Changes to a nanobody directed at an MmcQ-like protein

The target was an MmcQ-like protein from Pedobacter, possibly a single domain of it.

Target sequence: MITAAWIESVCLDFEGVTEHPHFDKKAFKFKNRIFATLDFERGKLSIKLSEIDQSVFCDFQPEKIYRANGAWGKQGWTIFAFNTLKSAMLIDALTLGYVMISQNKNKLS

Starting nanobody, numbered sequentially along the chain: QVQLVESGGGLVQAGGSLRLSCAASGSLSSFYYLGWYRQAPGKQRELVAAIFLSTPTNYADSVKGRFTLSRDNAKNTVYLQMNSLKPEDTAVYYCNVAGGARYWGQGTQVTVSS

Co-folded model of the target and the binder:
């Protein structure tokens, strides 16, 4: 069974990630940018993924993994109903979200 | 750029078997996701079988126990062994990989007659 403490430990093991309260949820940031939020009460983990990665995960289990509503989904926010998902899949998703947020900070424009 | 070429499709009677192959022009170890999809006429493309690097193979419920995904990294080839075929399995089958980019084959037709 996936617990909040386990999700928090996975996120915090990424270099430079910090945990912050976010209303009734937890937010995980890299350099002050959120890449994941945990809504433990509702059993949802939201992860910002590239368009390609989002499409792969949503294809894989569309009833458990789906785009966030509206513009958030178009920006890559992807909701994982984690209570019934395998932990290895969540590690893969969090890793890809971390790679995306840590890889490129476009400050040139 | 990676090219994917599917082969092994064809016409087969219900209860028969086929083995699909997907040859990649590059190393399969560059990808975190390997999968097979299918699309029947007038229907949306659906996942058949896929593997993430760190997870067991996931199969659509309709094919569990009948289809087996495997790979041969030395040959850069992904396979789909399809046993106990049913007319409902009739579709174009597509190979797909993802890792930095997502690549698709052109598809191979599988037709299962009753």
């Amino acid at each position: 069974m996936i617990t909040a403490a386990w999700i928090e430990s996975v996120c915090l093991d990424f270099e430079g990630v910090t945990e912050h309260p976010h209303f009734d949820k937890k937010a995980f940031k890299f350099k002050n940018r959120i890449f994941a939020t945990l809504d433990f009460e509702r059993g949802k983990l939201s992860i910002k993924l590239s368009e390609i990665d989002q499409s792969v995960f949503c294809d894989f289990q569309p009833e458990k993994i789906y785009r966030a509503n509206g513009a958030w989904g178009k920006q890559g926010w992807t909701i994982f109903a984690f209570n019934t998902l395998k932990s290895a899949m969540l590690i893969d998703a969090l890793t890809l979200g971390y790679v995306m947020i840590s890889q490129n900070k476009n400050k040139l424009s | 750029q990676v090219q994917l070429v599917e082969s092994g499709g064809g016409l087969v009677q219900a209860g028969g078997s086929l083995r699909l192959s997907c040859a990649a022009s590059g190393s399969l170890s560059s990808f975190y996701y390997l999968g097979w999809y299918r699309q029947a006429p007038g229907k949306q493309r659906e996942l058949v079988a896929a593997i993430f690097l760190s997870t067991p193979t996931n199969y659509a419920d309709s094919v569990k126990g009948r289809f087996t995904l495997s790979r041969d990294n030395a040959k850069n080839t992904v396979y789909l062994q399809m046993n106990s075929l049913k007319p409902e399995d009739t579709a174009v089958y597509y190979c797909n990989v993802a890792g930095g980019a997502r690549y698709w084959g052109q598809g191979t037709q599988v037709t299962v007659s009753s």

All structures and effects on binding described here came from a structure prediction model, not from laboratory measurement.

Trial 1 introduced S54->K, T55->N and R102->M into the starting nanobody, and the variant scored far below it. In CDR2, S54 had hydrogen-bonded to target D92 and T55 had rested against target A88 and M89. In CDR3, R102 had formed a salt bridge with target D59 and contacted target S55 and V56. Methionine cannot keep that salt bridge, but the variant had no reliable placement on the target, and no single change could be blamed. The starting nanobody remained the working design.

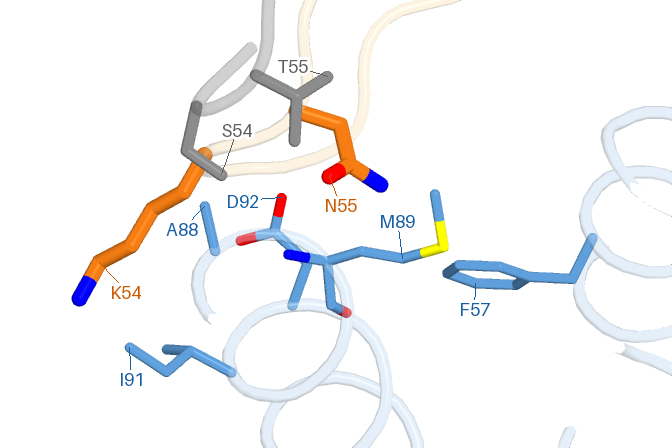
S54->K and T55->N near target A88, M89 and D92, with old side chains in gray, new ones in orange and target residues in blue. Throughout, dashed lines are the polar contacts of just the one model drawn; the text follows the consensus of the predictions, so the two can differ.

Trial 2 combined Y32->S with S54->D and was predicted to be very harmful. Y32, in CDR1, had hydrogen-bonded to target D53 and lain against target L96, and serine is probably too short to do both. Aspartate also brought a negative charge near target D92. The binding mode became uncertain, and both changes were dropped.

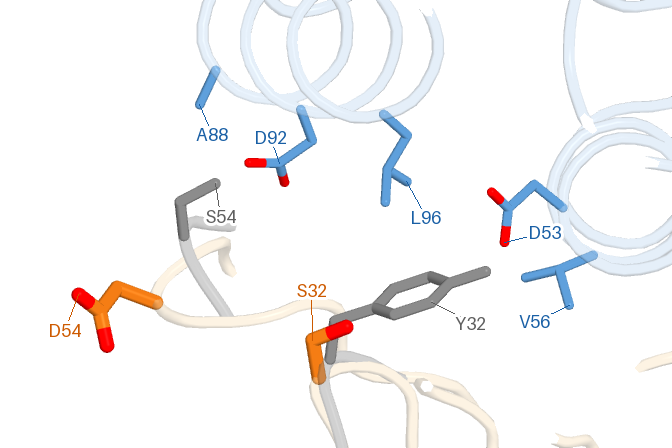
Y32->S and S54->D, overlaid on the earlier pose, with target D53, D92 and L96.

In trial 3, Y32->N, N58->L and A98->L together scored below the working design. Besides removing the Y32 ring, they altered a CDR2 residue that lay against target F60 and enlarged a CDR3 residue that grazed target V56. The model could not place the complex with confidence, so the cause stayed open.

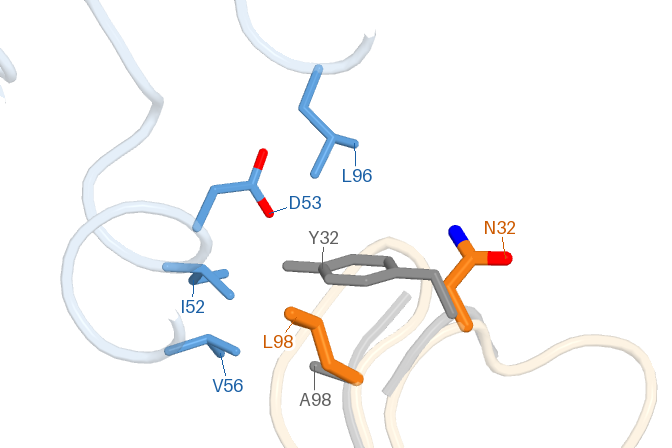
Y32->N and A98->L, overlaid on the earlier pose, with target D53, V56 and L96.

Trial 4 made the single change Y33->F, which was predicted to be harmless. Either ring at this CDR1 position sat against target V56, suggesting that the hydroxyl mattered little in this pose. The backbone of binder S54 gained a hydrogen bond to target D92, but with no overall benefit the change was not kept.

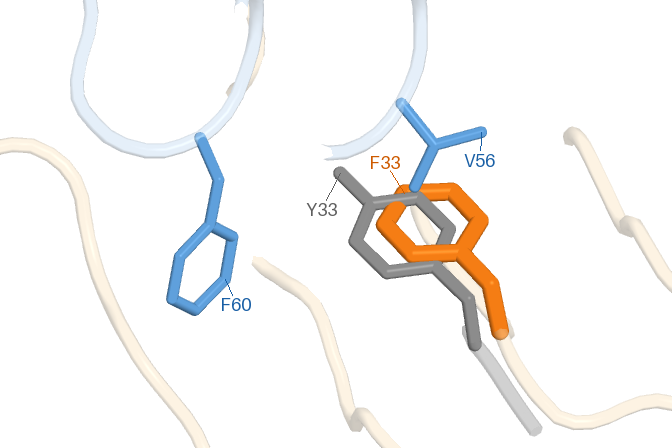
Y33->F beside target V56 and F60.

Trial 5 paired L53->Y with N58->G, both in CDR2, and the result was expected to be a stronger binder. L53 had made no consistent contact, whereas tyrosine just reached target D92. Glycine gave up most of the contact between N58 and target F60, and binder T55 lost its contact with target A88. The contacts did not explain the gain, though glycine may have let the loop settle more easily. This variant became the working design.

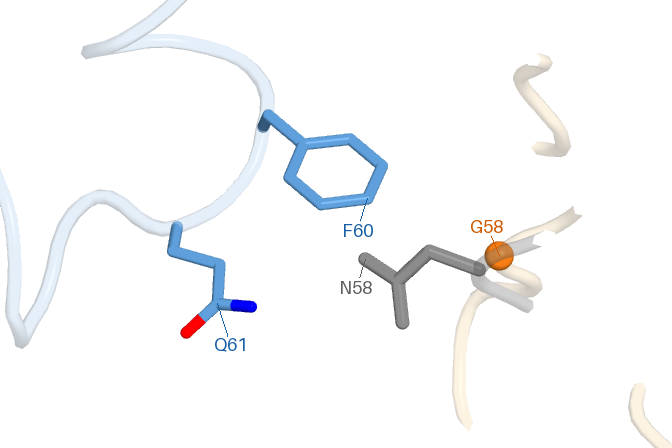
N58->G beside target F60 and Q61.

With Y32->K, S54->L and G100->D, trial 6 scored far below the new working design. Y32 had been hydrogen-bonded to target D53 and in contact with target V56 and L96, S54 had been bonded to target D92, and G100 in CDR3 had lightly touched target I52. No dependable pose emerged to show what the replacements did.

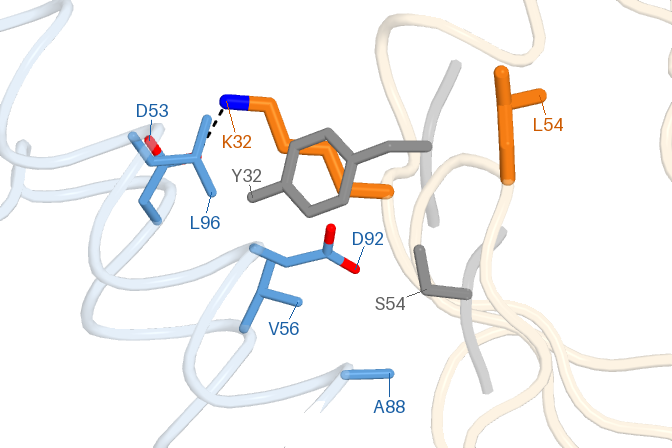
Y32->K and S54->L with target D53, V56, D92 and L96.

Trial 7 applied only S54->L and G100->D, and this too was predicted to be very harmful. The pose was again unresolved even with Y32 present, so the lysine was not required for the loss. One possibility was that aspartate at position 100 put bulk and charge against the nonpolar target I52, where only a glycine had been.

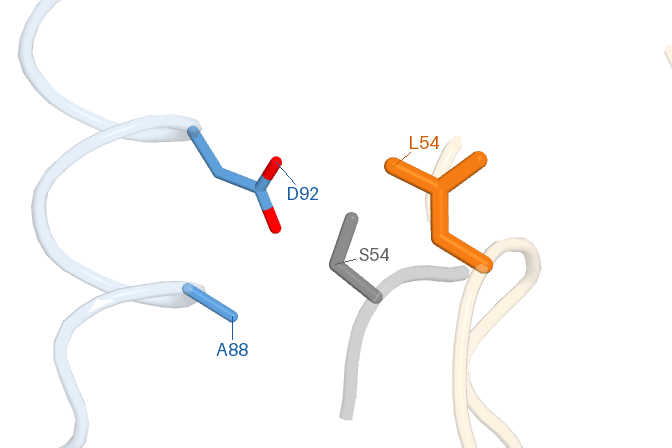
S54->L, overlaid on the earlier pose, with target A88 and D92.

Y33->F and the reversion G58->N made up trial 8, which was expected to give a weaker binder. F33 kept the contact with target V56, and N58 regained its contact with target F60. Because Y33->F had been neutral in the starting nanobody, the asparagine was the likelier cause, even though it touched more of the target. G58 was retained.

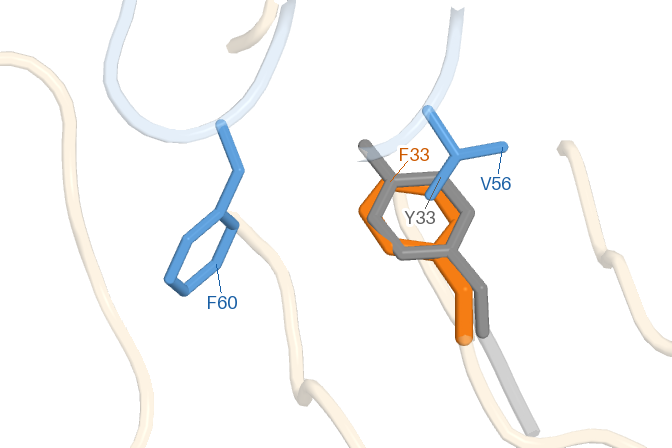
Y33->F with target V56 and F60.

Trial 9 introduced three lysines, Y32->K, S54->K and G58->K, and scored below the working design. The first two replaced hydrogen-bonding partners of target D53 and D92, and the third replaced the glycine beside target F60. Positive charge might seem suited to the two aspartates, but the model found no settled arrangement in which salt bridges could be assessed.

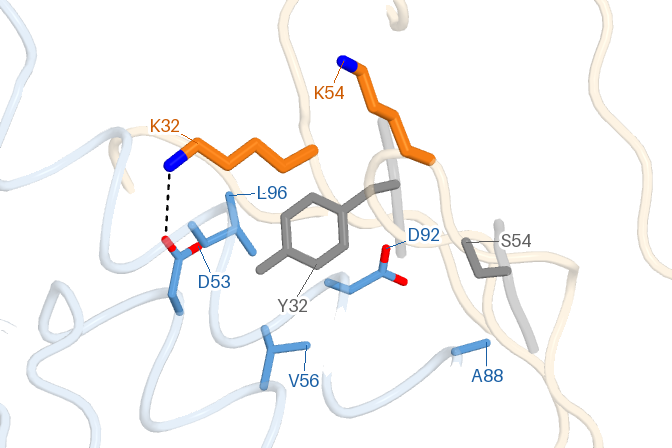
Y32->K and S54->K with target D53, D92 and L96.

In trial 10, the aromatic changes Y32->F, Y53->W and T55->Y were together predicted to be harmful. F32 kept the nonpolar contacts of tyrosine and added target F57, but lost the hydrogen bond to target D53. W53 reached target T95 and L96, and Y55 reached target A88. Elsewhere, binder F52 gained target M89 and the S54 backbone bonded to target D92, while framework Y37 lost a hydrogen bond to target D59. The added packing may not have made up for the two lost bonds to aspartates.

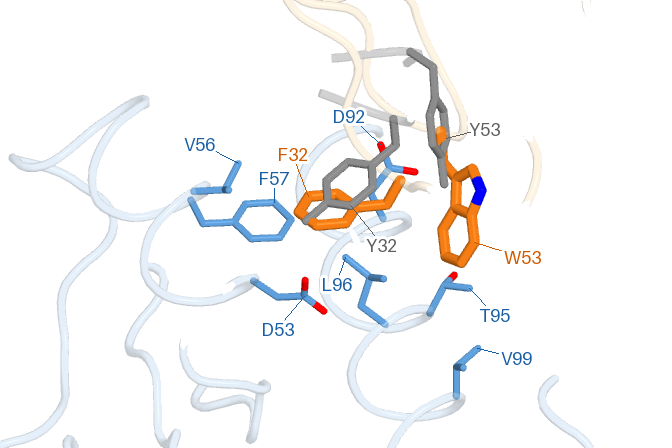
Y32->F and Y53->W with target D53, F57, T95 and L96.

Trial 11 tested Y32->K alone, and it scored far below the working design. The tyrosine's contacts with target D53, V56 and L96 gave way to an uncertain pose. With the rest of the nanobody as it then stood, a flexible lysine apparently could not substitute for the ring and its hydroxyl.

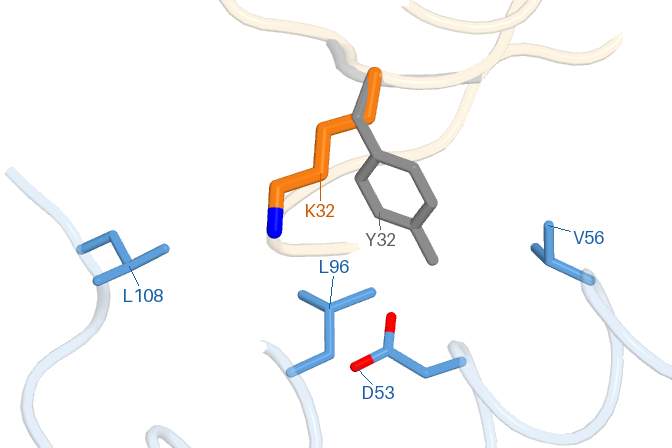
Y32->K, overlaid on the earlier pose, with target D53, V56 and L96.

The changes in trial 12 were Y33->L, F52->W and S54->D, and a much weaker binder was expected. They affected the ring against target V56, the CDR2 phenylalanine lodged among target V56, F57 and F60, and the hydrogen bond to target D92. The variant could not be positioned reliably, and the three effects could not be separated.

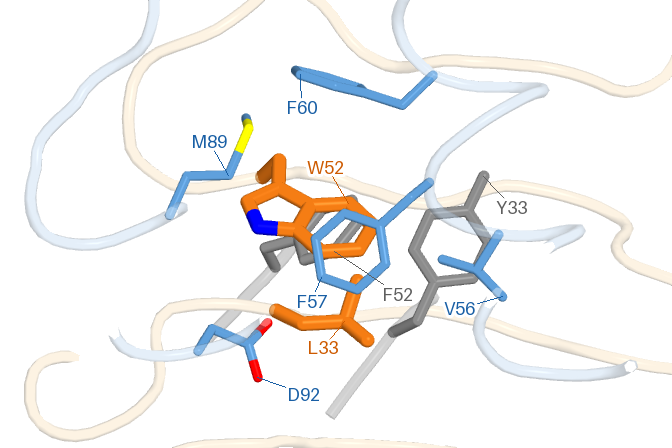
F52->W and Y33->L with target V56, F57 and F60.

Trial 13 isolated F52->W, which was predicted to be harmful. The contacts of F52 with target V56, F57 and F60 were replaced by no well-defined pose. Tryptophan is also aromatic but larger, so this hydrophobic patch probably had room for a phenyl ring and little more.

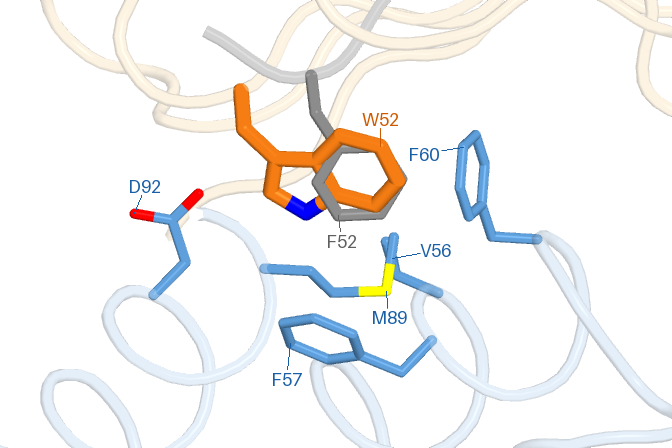
F52->W with target V56, F57, F60 and M89.

Trial 14 brought together Y32->V, Y53->F and R102->N and scored far below the working design. Valine could not hydrogen-bond to target D53, and asparagine could not form a salt bridge with target D59, whereas Y53 had only brushed target D92. The first two losses were the more plausible causes, but the pose was too uncertain to tell.

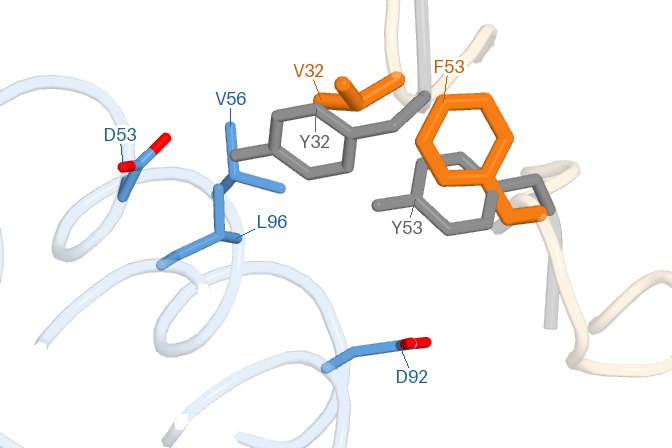
Y32->V and Y53->F, overlaid on the earlier pose, with target D53, D92 and L96.

For trial 15, S54->D with T55->N was predicted to be harmless. D54 lost the serine's hydrogen bond to target D92 and made no lasting contact. N55 lightly touched target K86, M89 and D92, where threonine had touched only M89, and binder F52 gained contact with target M89. The serine's bond thus appeared dispensable in this setting. Neither change was carried forward.

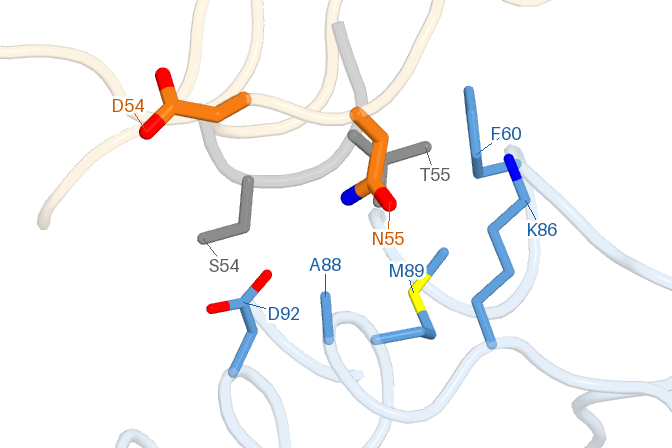
T55->N and S54->D with target K86, M89 and D92.

S54->L on its own, in trial 16, scored level with the working design and was not adopted. Leucine lay against target I91 and D92 and bonded to D92 through its backbone. Binder T55 added hydrogen bonds to target D92 and the M89 backbone, and F52 reached target M89, all without net benefit. Since leucine alone was tolerated, the comparison pointed to G100->D as the damaging change in trial 7.

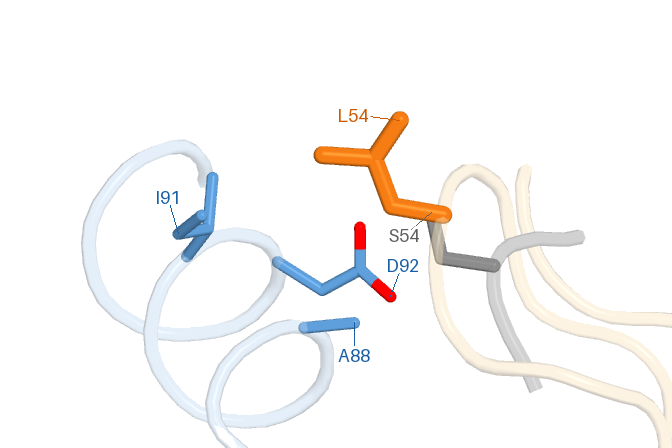
S54->L with target A88, I91 and D92.

Trial 17 combined Y32->K, S54->L and P56->N, and the variant was expected to be a much stronger binder. The nanobody shifted on the target. K32 formed a salt bridge with target D53 in place of the tyrosine's hydrogen bond. L54 lay against target I91, D92 and T95, with a backbone bond to D92. In CDR2, P56 had made no regular contact, but N56 hydrogen-bonded to target D92 and the backbone of target A88. Binder Y33 gained a hydrogen bond to target D53 and framework L47 reached target D59, while binder A50 lost target F60 and R102 lost target V56.

Alone, Y32->K had been predicted to be very harmful and S54->L neutral, so the gain appeared to depend on context. Replacing the rigid proline may have allowed a pose that suited the lysine, although P56->N was never tested by itself. All three changes entered the working design.

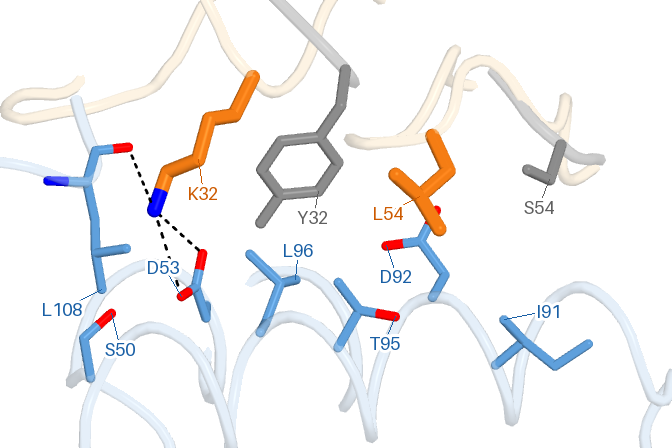
Y32->K and S54->L with target D53, I91, D92 and T95.

In trial 18, T55->G was predicted to be helpful. After the shift, T55 had no persistent contact, and glycine only skimmed target D92. Contacts therefore offered little explanation, but glycine may have eased the CDR2 turn between L54 and N56. The change was kept.

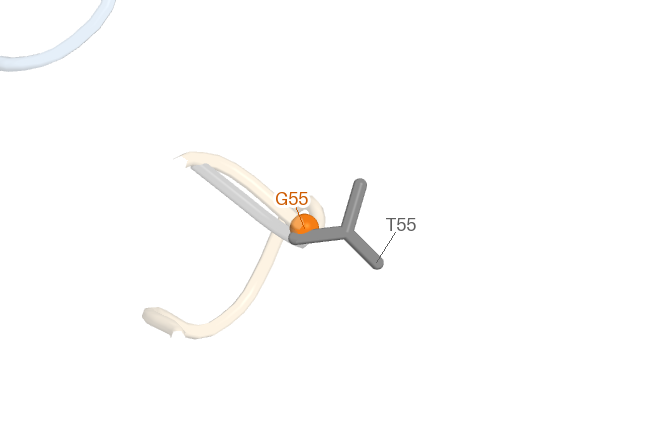
T55->G, with no target residue near enough to be drawn.

Trial 19 made the change Y53->F, which scored about the same as the working design. Both residues bonded to target D92 through the backbone and rested on target L96, although phenylalanine lost the contact with target T95. The hydroxyl appeared to add little, and tyrosine was left in place.

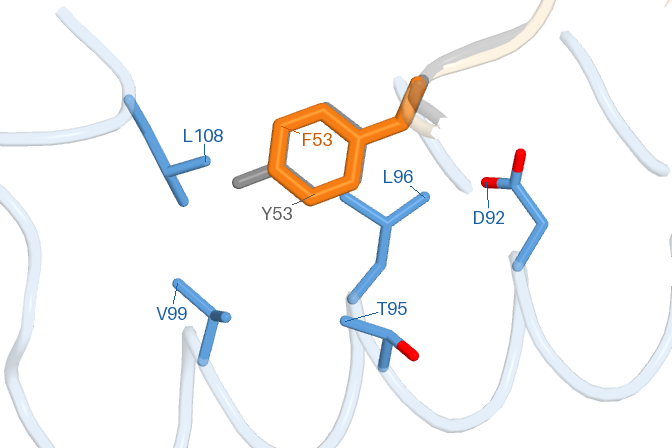
Y53->F with target D92, T95 and L96.

The best design overall was that of trial 18, carrying Y32->K, L53->Y, S54->L, T55->G, P56->N and N58->G. It scored far above the starting nanobody, and its interface was predicted with confidence.

Final sequence: QVQLVESGGGLVQAGGSLRLSCAASGSLSSFKYLGWYRQAPGKQRELVAAIFYLGNTGYADSVKGRFTLSRDNAKNTVYLQMNSLKPEDTAVYYCNVAGGARYWGQGTQVTVSS

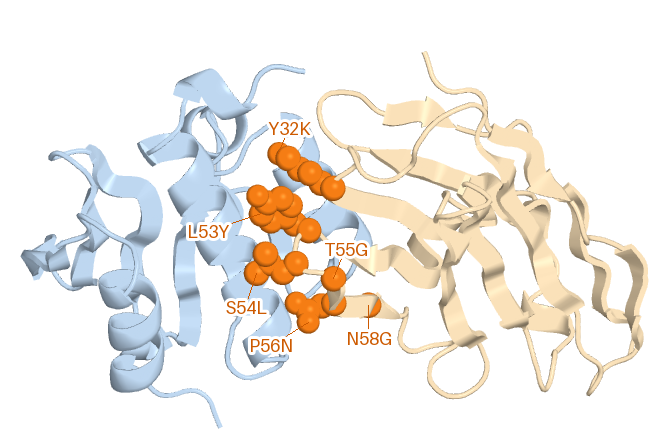
The whole final complex, with the target in pale blue, the nanobody in pale orange and side chains that differ from the start as orange spheres.

Overall, the predictions favored a binder that covered the target's helical hydrophobic patch and supplied partners for three nearby aspartates. Binder F52 covered target V56, F57, F60 and M89, supported by Y33 and framework L47. Target D53 was met by K32 and the Y33 hydroxyl, and target D59 by R102 and Y37. Target D92 took backbone hydrogen bonds from binder positions 53 and 54, where an aromatic ring and a leucine also covered target I91, T95 and L96. Asparagine at binder position 56 bonded to the target A88 backbone, and glycine was preferred at binder positions 55 and 58, probably for loop geometry.

The predictions disfavored tryptophan at binder position 52 and aspartate at position 100. Position 32 was best left as tyrosine unless lysine came with L54 and N56. Both variants lacking R102 scored far lower, though each carried other changes. Additional contacts alone did not ensure stronger predicted binding.